A histidine, flanked on its strand by a tryptophan and a glutamate, marked the site addressed by this nanobody (VHH). The target was the reductase component of 4-nitrophenol 4-monooxygenase/4-nitrocatechol 2-monooxygenase. All structures and binding effects were computed with a model rather than measured.

Target sequence: MTAISDLGTPRLASPDLLRSLFRRHAAGVAVITARGDEGPVGFTATSLASVSADPPMLSFGIGTGASSWPAISRAEHVGVHILGEHQEELAATFARSGADRFGAPTAWHEGPEGVPVLDDVLAWTVCRVHTRVPAGDHRIVLAEVRIGDPAGVGRPLLYHQGRFNALRD

Starting nanobody: QLQLVESGGGLVQAGGSLRLSCTASGRVYNMGWFRQGPGKEREFVALIFVSSGITYYADSVKGRFTISRDNAKNTLYLQMNSLKSEDTAVYYCAAQPPSGRRGGRGLYWGKGTRVTVSS

Structure prediction before any mutation:
Amino acid sequence: MTAISDLGTPRLASPDLLRSLFRRHAAGVAVITARGDEGPVGFTATSLASVSADPPMLSFGIGTGASSWPAISRAEHVGVHILGEHQEELAATFARSGADRFGAPTAWHEGPEGVPVLDDVLAWTVCRVHTRVPAGDHRIVLAEVRIGDPAGVGRPLLYHQGRFNALRD
Amino acid sequence: QLQLVESGGGLVQAGGSLRLSCTASGRVYNMGWFRQGPGKEREFVALIFVSSGITYYADSVKGRFTISRDNAKNTLYLQMNSLKSEDTAVYYCAAQPPSGRRGGRGLYWGKGTRVTVSS
Repeated sequence: MTAISDLGTPRLASPDLLRSLFRRHAAGVAVITARGDEGPVGFTATSLASVSADPPMLSFGIGTGASSWPAISRAEHVGVHILGEHQEELAATFARSGADRFGAPTAWHEGPEGVPVLDDVLAWTVCRVHTRVPAGDHRIVLAEVRIGDPAGVGRPLLYHQGRFNALRD
Repeated sequence: QLQLVESGGGLVQAGGSLRLSCTASGRVYNMGWFRQGPGKEREFVALIFVSSGITYYADSVKGRFTISRDNAKNTLYLQMNSLKSEDTAVYYCAAQPPSGRRGGRGLYWGKGTRVTVSS
């Protein structure tokens, strides 16, 4: 193969291309929670976005094959947690298939609307789900912010190049 | 060991009023009410943050219930007006302990007080 074809050849769309592109995009790390019929559920998201100021709204994506999707597809309210850099293990737990996400050592409590609220986060909010928009194998969930606390201490947990990271000193 | 003692439950006719109380034995960051109706999961009712006085209500009780607090007595109140049969439940006081100036881990729970709304 030539150096040109190895180093700069565009690629056609595929899931692998999308993943490769987004390794170049830095993101904050969040955990989304909900109360399911069989107990609390939650998952790690890097797709959290602010959407509207009035009314205050945010969005996140969730795969329809995710273990949390059955509960989140029916939930009236969700919890959204912005993680601190000390919480890499928490983020990994909520990303790992088959993990006991709400067992020890995860610290959490029943919050407003009965939504699981994770302890010791940088910010948390309980939101009312507004709309679930189909997007291929995912849904974009739009939710209205109802109550939260942005005053957690610490610096954010980041995700970049397929790795957890932190702000530079 | 934070302890919460509820009182004020009882039997009341639909459309009536009732006031619940909950006294805490120590410092709290926030306090609130949950309830569990017959054959149902426990559900959130209302919350108050102690320092700010910010309140938050479940949609099903907005405009009918008022949460408030007497800081000197360390006592939480729930004024329940325009009661409906669906408000029949055991009402539980809950409190999040402080950790410095923010919420600490977990919740403490009272034993509950029964409210029955007859039609």

Numbering ran sequentially along each chain, without an antibody scheme. Every mutation was in the binder, and each variant was built on and compared with the baseline, the best design up to that point.

The first variant changed Leu107 to Arg, replacing a side chain that rested against target His109 and Glu110. Predicted binding was far weaker. No reliable pose emerged, so contacts could not explain the loss, but placing a positive charge near Glu110 was evidently not enough.

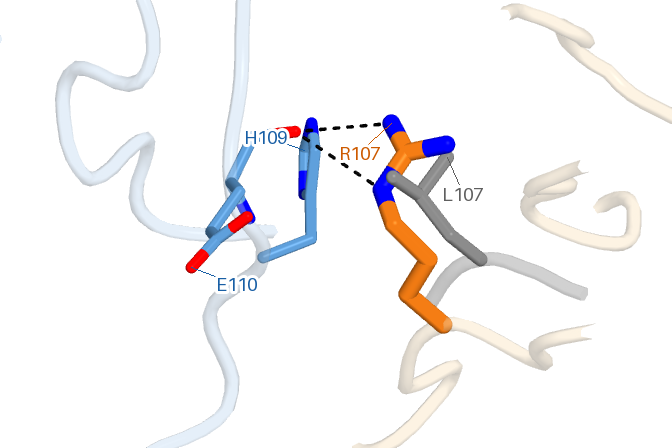
Leu107 to Arg, with the old side chain in gray, the new one in orange, and target His109 and Glu110 in blue. Throughout, dashed lines are the polar contacts of just the one model drawn; some don't hold up in repeat predictions, and the text doesn't count them.

Tyr29 to Leu, Phe49 to Leu and Arg102 to Gly came together. On the target, the tyrosine had hydrogen-bonded to Asp149, the phenylalanine had lain against Trp124 and Ile147, and the arginine had paired with Asp120. The variant greatly underperformed in silico and could not be placed with confidence. Removing three sets of interactions at once probably cost too much.

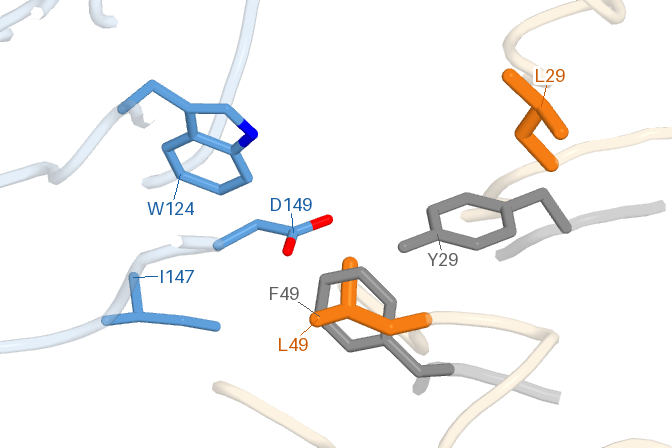
Phe49 to Leu and Tyr29 to Leu, with target Trp124, Ile147 and Asp149.

Asn30 to Asp, at a position with no stable contact, was paired with Leu107 to Arg, beside target His109 and Glu110. The pair was expected to reduce affinity sharply. The pose was again uncertain, and since Arg107 alone had done likewise, little could be inferred about Asp30.

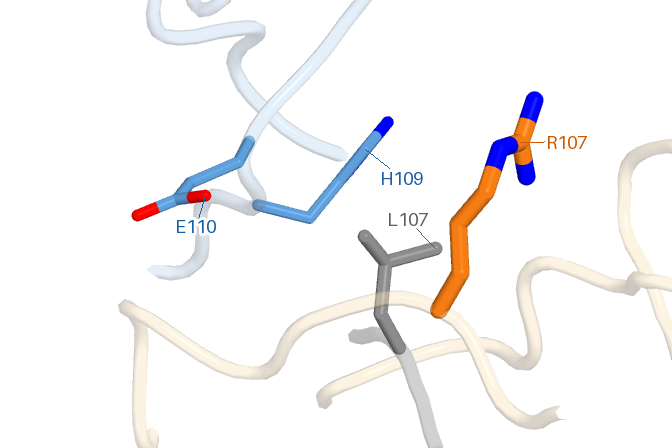
Leu107 to Arg beside target His109 and Glu110.

Another variant combined Tyr56 to Glu, Gly104 to Tyr and Arg105 to His. Tyr56 had covered target Pro112, Glu113, Arg146 and Ile147 and hydrogen-bonded to Glu113. Gly104 had grazed target Asp119, and Arg105 had leaned on target Ala107 and Asp119. Predicted binding was much weaker, with no dependable pose. Trading an aromatic ring for an acid beside Glu113 was one plausible cause.

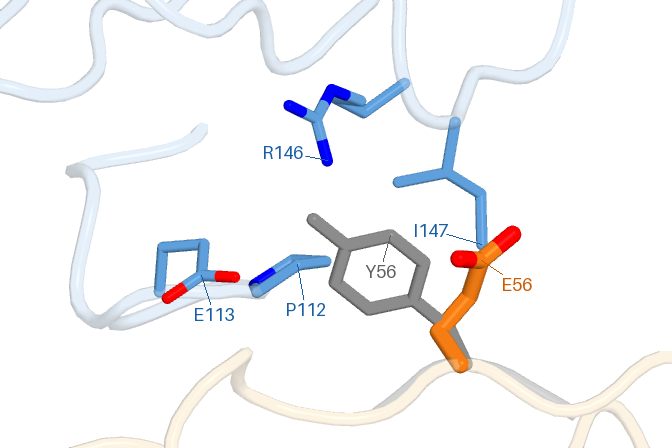
Tyr56 to Glu, laid onto the earlier pose, with target Pro112, Glu113, Arg146 and Ile147.

Asn30 to Tyr, Gly103 to Pro and Leu107 to Asp followed. Of the old residues, only the leucine had held steady contacts, with target His109 and Glu110. This variant outperformed the start in silico and became the baseline.

In a shifted pose, Tyr30 hydrogen-bonded to target His109 and met Trp124, while Pro103 brushed target Ala104 through Thr106. Asp107 lay against His109 and bonded to the Glu110 backbone, despite their like charges at the two acidic side chains. Binder Leu47 and Gln96 gained contacts, and Arg105 lost its earlier ones. Fuller engagement of His109 may have helped, though no single mutation could be credited.

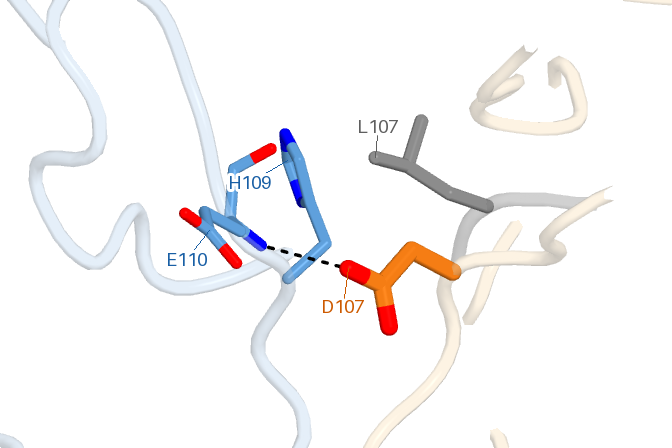
Leu107 to Asp, with target His109 and Glu110.

Pro98 to Glu altered a loop residue with no lasting target contact. It underperformed badly in silico, and the complex could not be modelled confidently. Contacts offered no explanation; the rigid proline may have been shaping the binding loop.

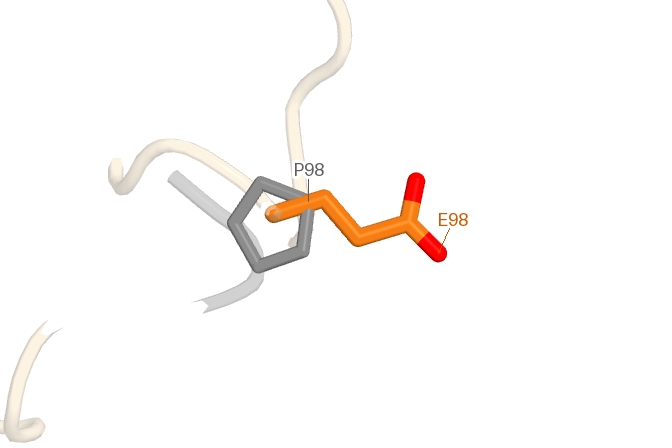
Pro98 to Glu, laid onto the earlier pose, with no target residue close enough to draw.

Tyr30 to Arg and Asp107 to Leu replaced two partners of target His109, which had also reached Trp124 and Glu110, respectively. A large reduction in affinity was expected. No trustworthy pose was found, but losing side-chain hydrogen bonds to two adjacent target residues was a possible reason.

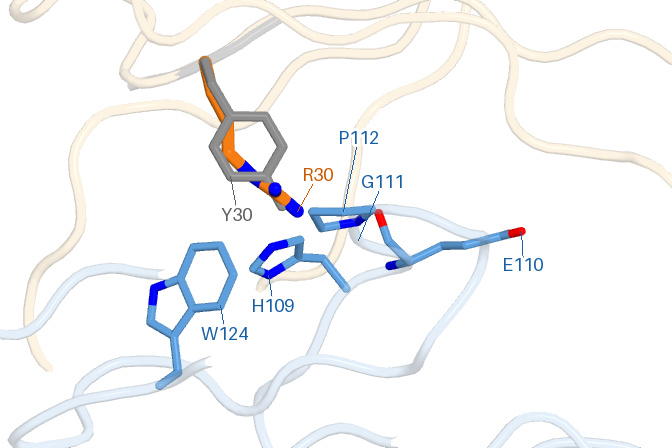
Tyr30 to Arg, laid onto the earlier pose, with target His109 through Pro112 and Trp124.

Gln96 to Ile changed a residue that had both touched and hydrogen-bonded to target His109. Predicted binding was stronger, and Ile96 joined the baseline. It kept the packing without the hydrogen bond, suggesting that a compact nonpolar surface suited this side of the histidine better than an amide, which is costly to strip of water.

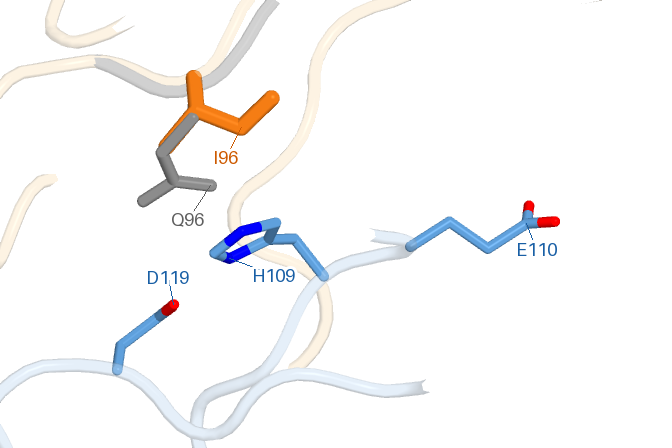
Gln96 to Ile, with target His109, Glu110 and Asp119.

Next came Tyr29 to Arg with Gly104 to Ser. In the baseline, Tyr29 hydrogen-bonded to target Trp124 and Asp149, and Gly104 made backbone-to-backbone bonds with target Thr106 and Trp108. The variant underperformed by a wide margin in silico. Both new residues made only glancing contacts, and binder Glu41 and Arg42 lost their links to target Arg35. Either set of missing hydrogen bonds could have loosened the interface.

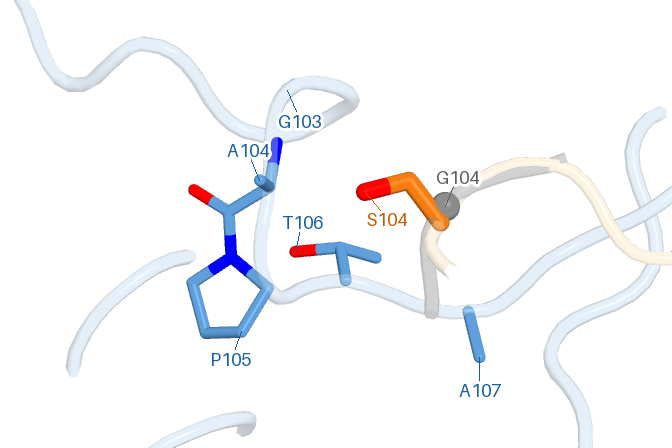
Gly104 to Ser beside target Gly103 through Ala107.

Phe49 to Leu, Ile96 to Leu and Gly100 to Lys were tested jointly. On the target, the phenylalanine had contacted Trp124 and Ile147, the isoleucine His109, and the glycine, faintly, Asp120. The combination was expected to reduce affinity. Leu96 still met His109, but Leu49 and Lys100 found no steady partner, and binder Tyr29, Tyr30 and Glu41 each lost a contact. Leucine may have been too small to replace the ring at position 49, although that mutation was never tested alone.

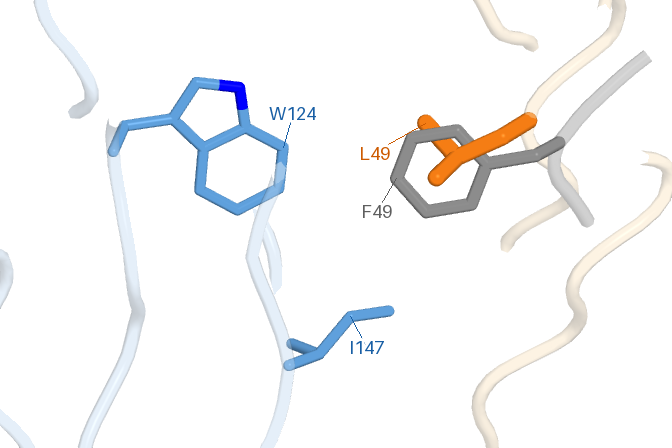
Phe49 to Leu, with target Trp124 and Ile147.

Ile96 to Tyr and Gly106 to Val involved the residue against target His109 and a glycine bonded to the backbone of target Trp108. Predicted binding was weaker. Yet Tyr96 added a hydrogen bond to the Glu110 backbone, and Val106 kept the Trp108 bond while touching target Ala107 through His109. The contacts did not account for the result; the extra bulk may have strained the fit.

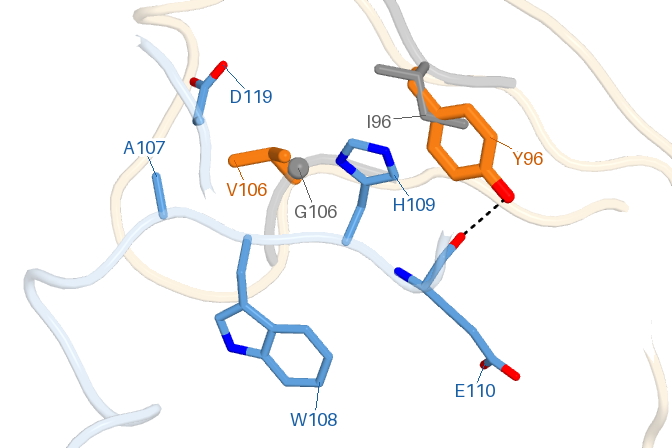
Gly106 to Val and Ile96 to Tyr, with target Ala107 through Glu110 and Asp119.

Val28 to Thr modified a position without a persistent target contact. Predicted binding was essentially unchanged, and the baseline kept valine. The similarly shaped threonine also made no steady contact, which probably explained the tolerance, although binder Arg42 lost its backbone bond to target Arg35.

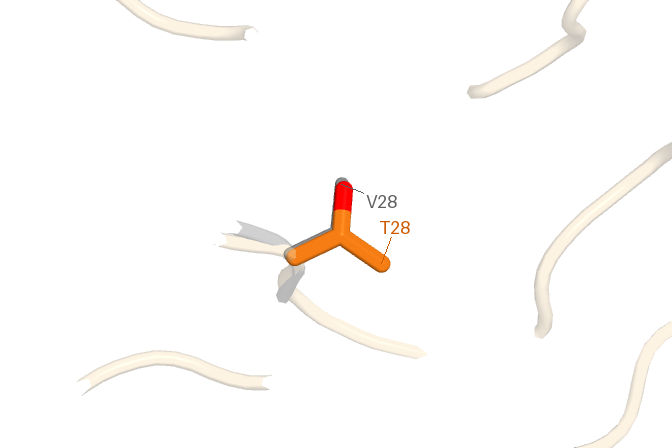
Val28 to Thr, with no target residue near enough to show.

Asp107 to Leu restored the starting residue where aspartate had touched target His109 and bonded to the Glu110 backbone. The reversion underperformed in silico. Leucine contacted both residues but could not make that bond. Binder Gly104 also lost its bond to target Thr106, and binder Arg105 its salt bridge to Glu110, so a short polar side chain here seemed to help seat the loop.

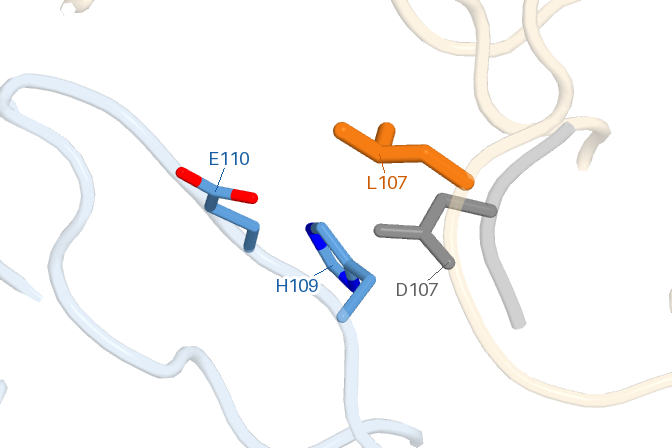
Asp107 to Leu, with target His109 and Glu110.

Tyr29 to Ala removed the ring whose hydroxyl could account for the hydrogen bonds to target Trp124 and Asp149. This mutation was expected to reduce affinity. Alanine held no stable contact. Binder Tyr30 gained a bond to the Glu110 backbone but left Trp124, Phe49 left target Ile147, and the salt bridge from Glu41 to target Arg35 disappeared. Tyr29 therefore appeared to steady more than its own contacts.

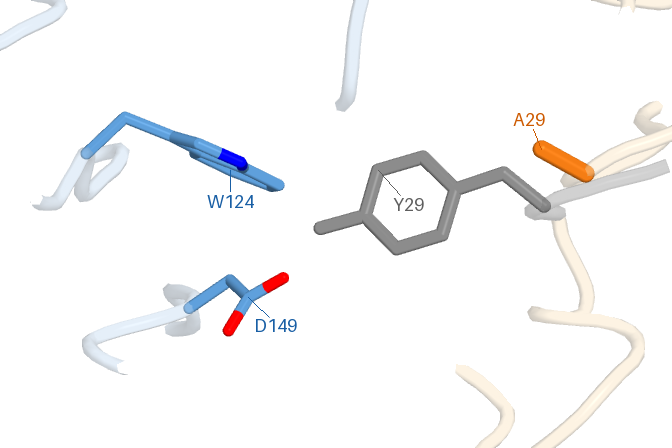
Tyr29 to Ala, with target Trp124 and Asp149.

Ser52 to Asn accompanied Asp107 to Asn. The serine had no regular partner, while the aspartate had bonded to the backbone of target Glu110 close to that residue's negative charge. The pair was expected to enhance affinity, and both entered the baseline. Asn107 kept the bond and lay against His109 and Glu110, whereas Asn52 made no steady contact. Binder Pro103 settled onto target Ala104, though Tyr29 and Tyr30 lost some packing. Relief of charge repulsion was a likely reason, but the two mutations were not separated.

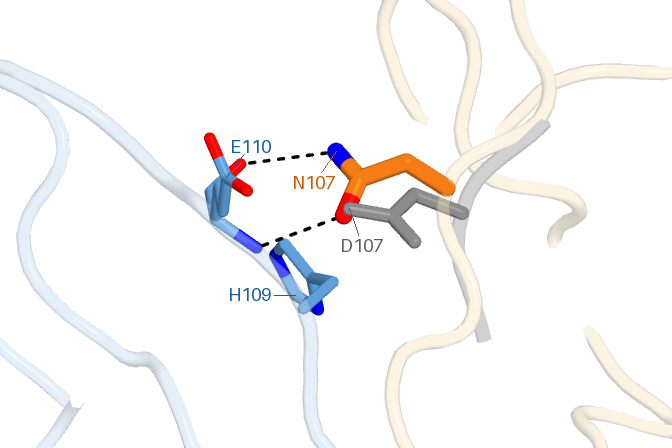
Asp107 to Asn, with target His109 and Glu110.

Tyr56 to Ile, Arg101 to Asn and Gly104 to Lys were then combined. Tyr56 had occupied its patch around target Glu113, Arg101 had formed a salt bridge with target Asp119, and Gly104 had bonded to target Thr106 and Trp108. Weaker binding was predicted. Ile56 retained Pro112, Arg146 and Ile147 but lost Glu113, and neither Asn101 nor Lys104 held a contact. Binder Arg102 took over Asp119, so the lost hydrogen bonds may have mattered more than the lost arginine.

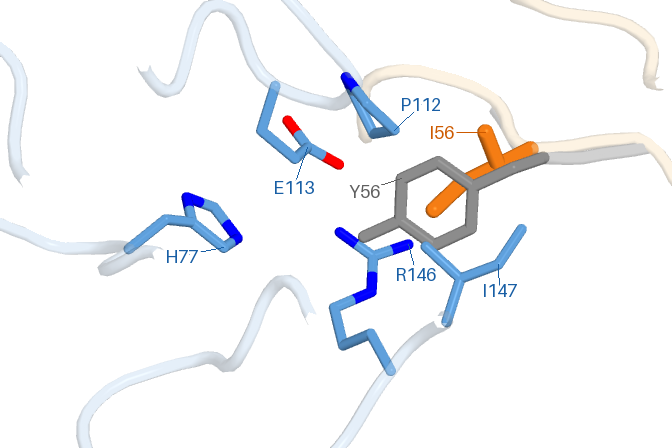
Tyr56 to Ile, with target His77, Pro112, Glu113, Arg146 and Ile147.

Leu47 to His replaced a side chain resting on target Pro112. The variant underperformed in silico. Histidine reached target Gly111 as well as Pro112, while binder Pro103 slipped off target Pro105. A polar ring was probably a poorer match than leucine for the nonpolar face of Pro112.

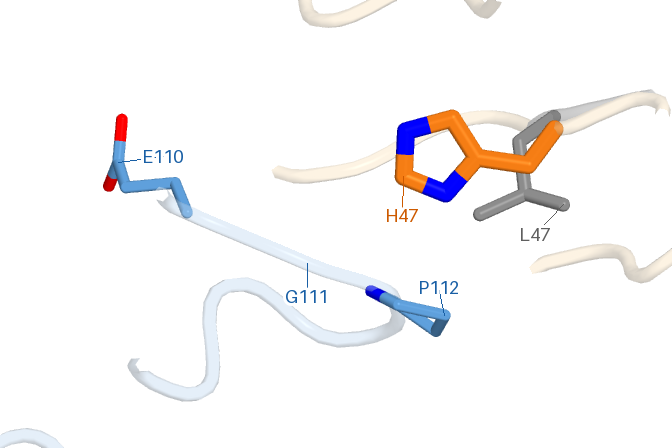
Leu47 to His, with target Glu110, Gly111 and Pro112.

Gly106 to Phe put a large side chain where glycine had bonded to the backbone of target Trp108. Predicted binding was far weaker. Phe106 only skimmed Trp108 and His109, the backbone bonds from binder positions 104 and 106 vanished, and Tyr30 no longer packed against His109. The ring likely pushed the two backbones apart, which the smaller valine had not done.

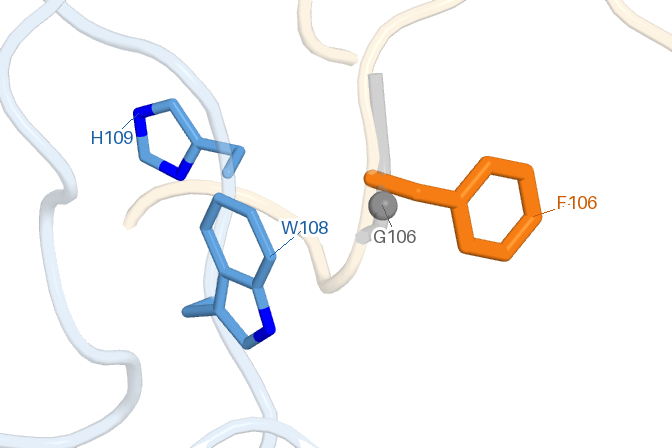
Gly106 to Phe, with target Trp108 and His109.

The best design carried Asn30 to Tyr, Ser52 to Asn, Gln96 to Ile, Gly103 to Pro and Leu107 to Asn. It far outperformed the start in silico, and its interface was modelled with confidence.

Final nanobody: QLQLVESGGGLVQAGGSLRLSCTASGRVYYMGWFRQGPGKEREFVALIFVSNGITYYADSVKGRFTISRDNAKNTLYLQMNSLKSEDTAVYYCAAIPPSGRRPGRGNYWGKGTRVTVSS

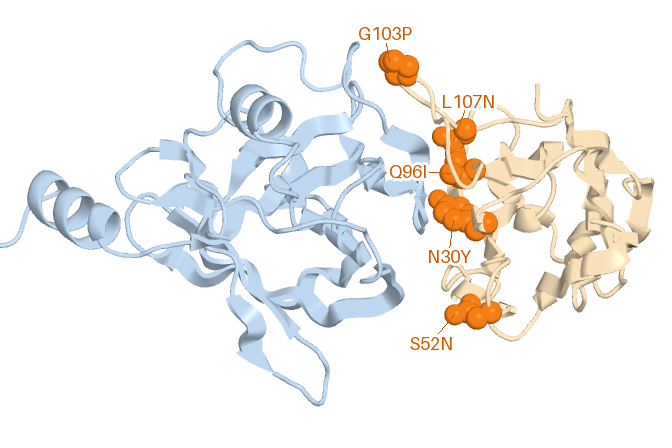
The final complex, with the target in pale blue, the binder in pale orange, and side chains that differ from the start as orange spheres.

Overall, the predictions favored a binder that surrounded target His109 and Glu110, with tyrosine at position 30, a compact hydrophobe at 96, and a short, preferably neutral hydrogen-bonding residue at 107. They favored glycines at binder positions 104 and 106, where the loop paired with the target backbone, and proline at 98. Around that core, the preferred designs kept Tyr29 bonded to target Trp124 and Asp149, Phe49 on target Trp124 and Ile147, and Leu47 and Tyr56 on target Pro112. Support for the choices at 30, 49, 56 and 104 came only from combined mutations. The clearest things to avoid in the binder were arginine or leucine at 107, a bulky ring at 106, glutamate at 98, histidine at 47 and truncation of Tyr29.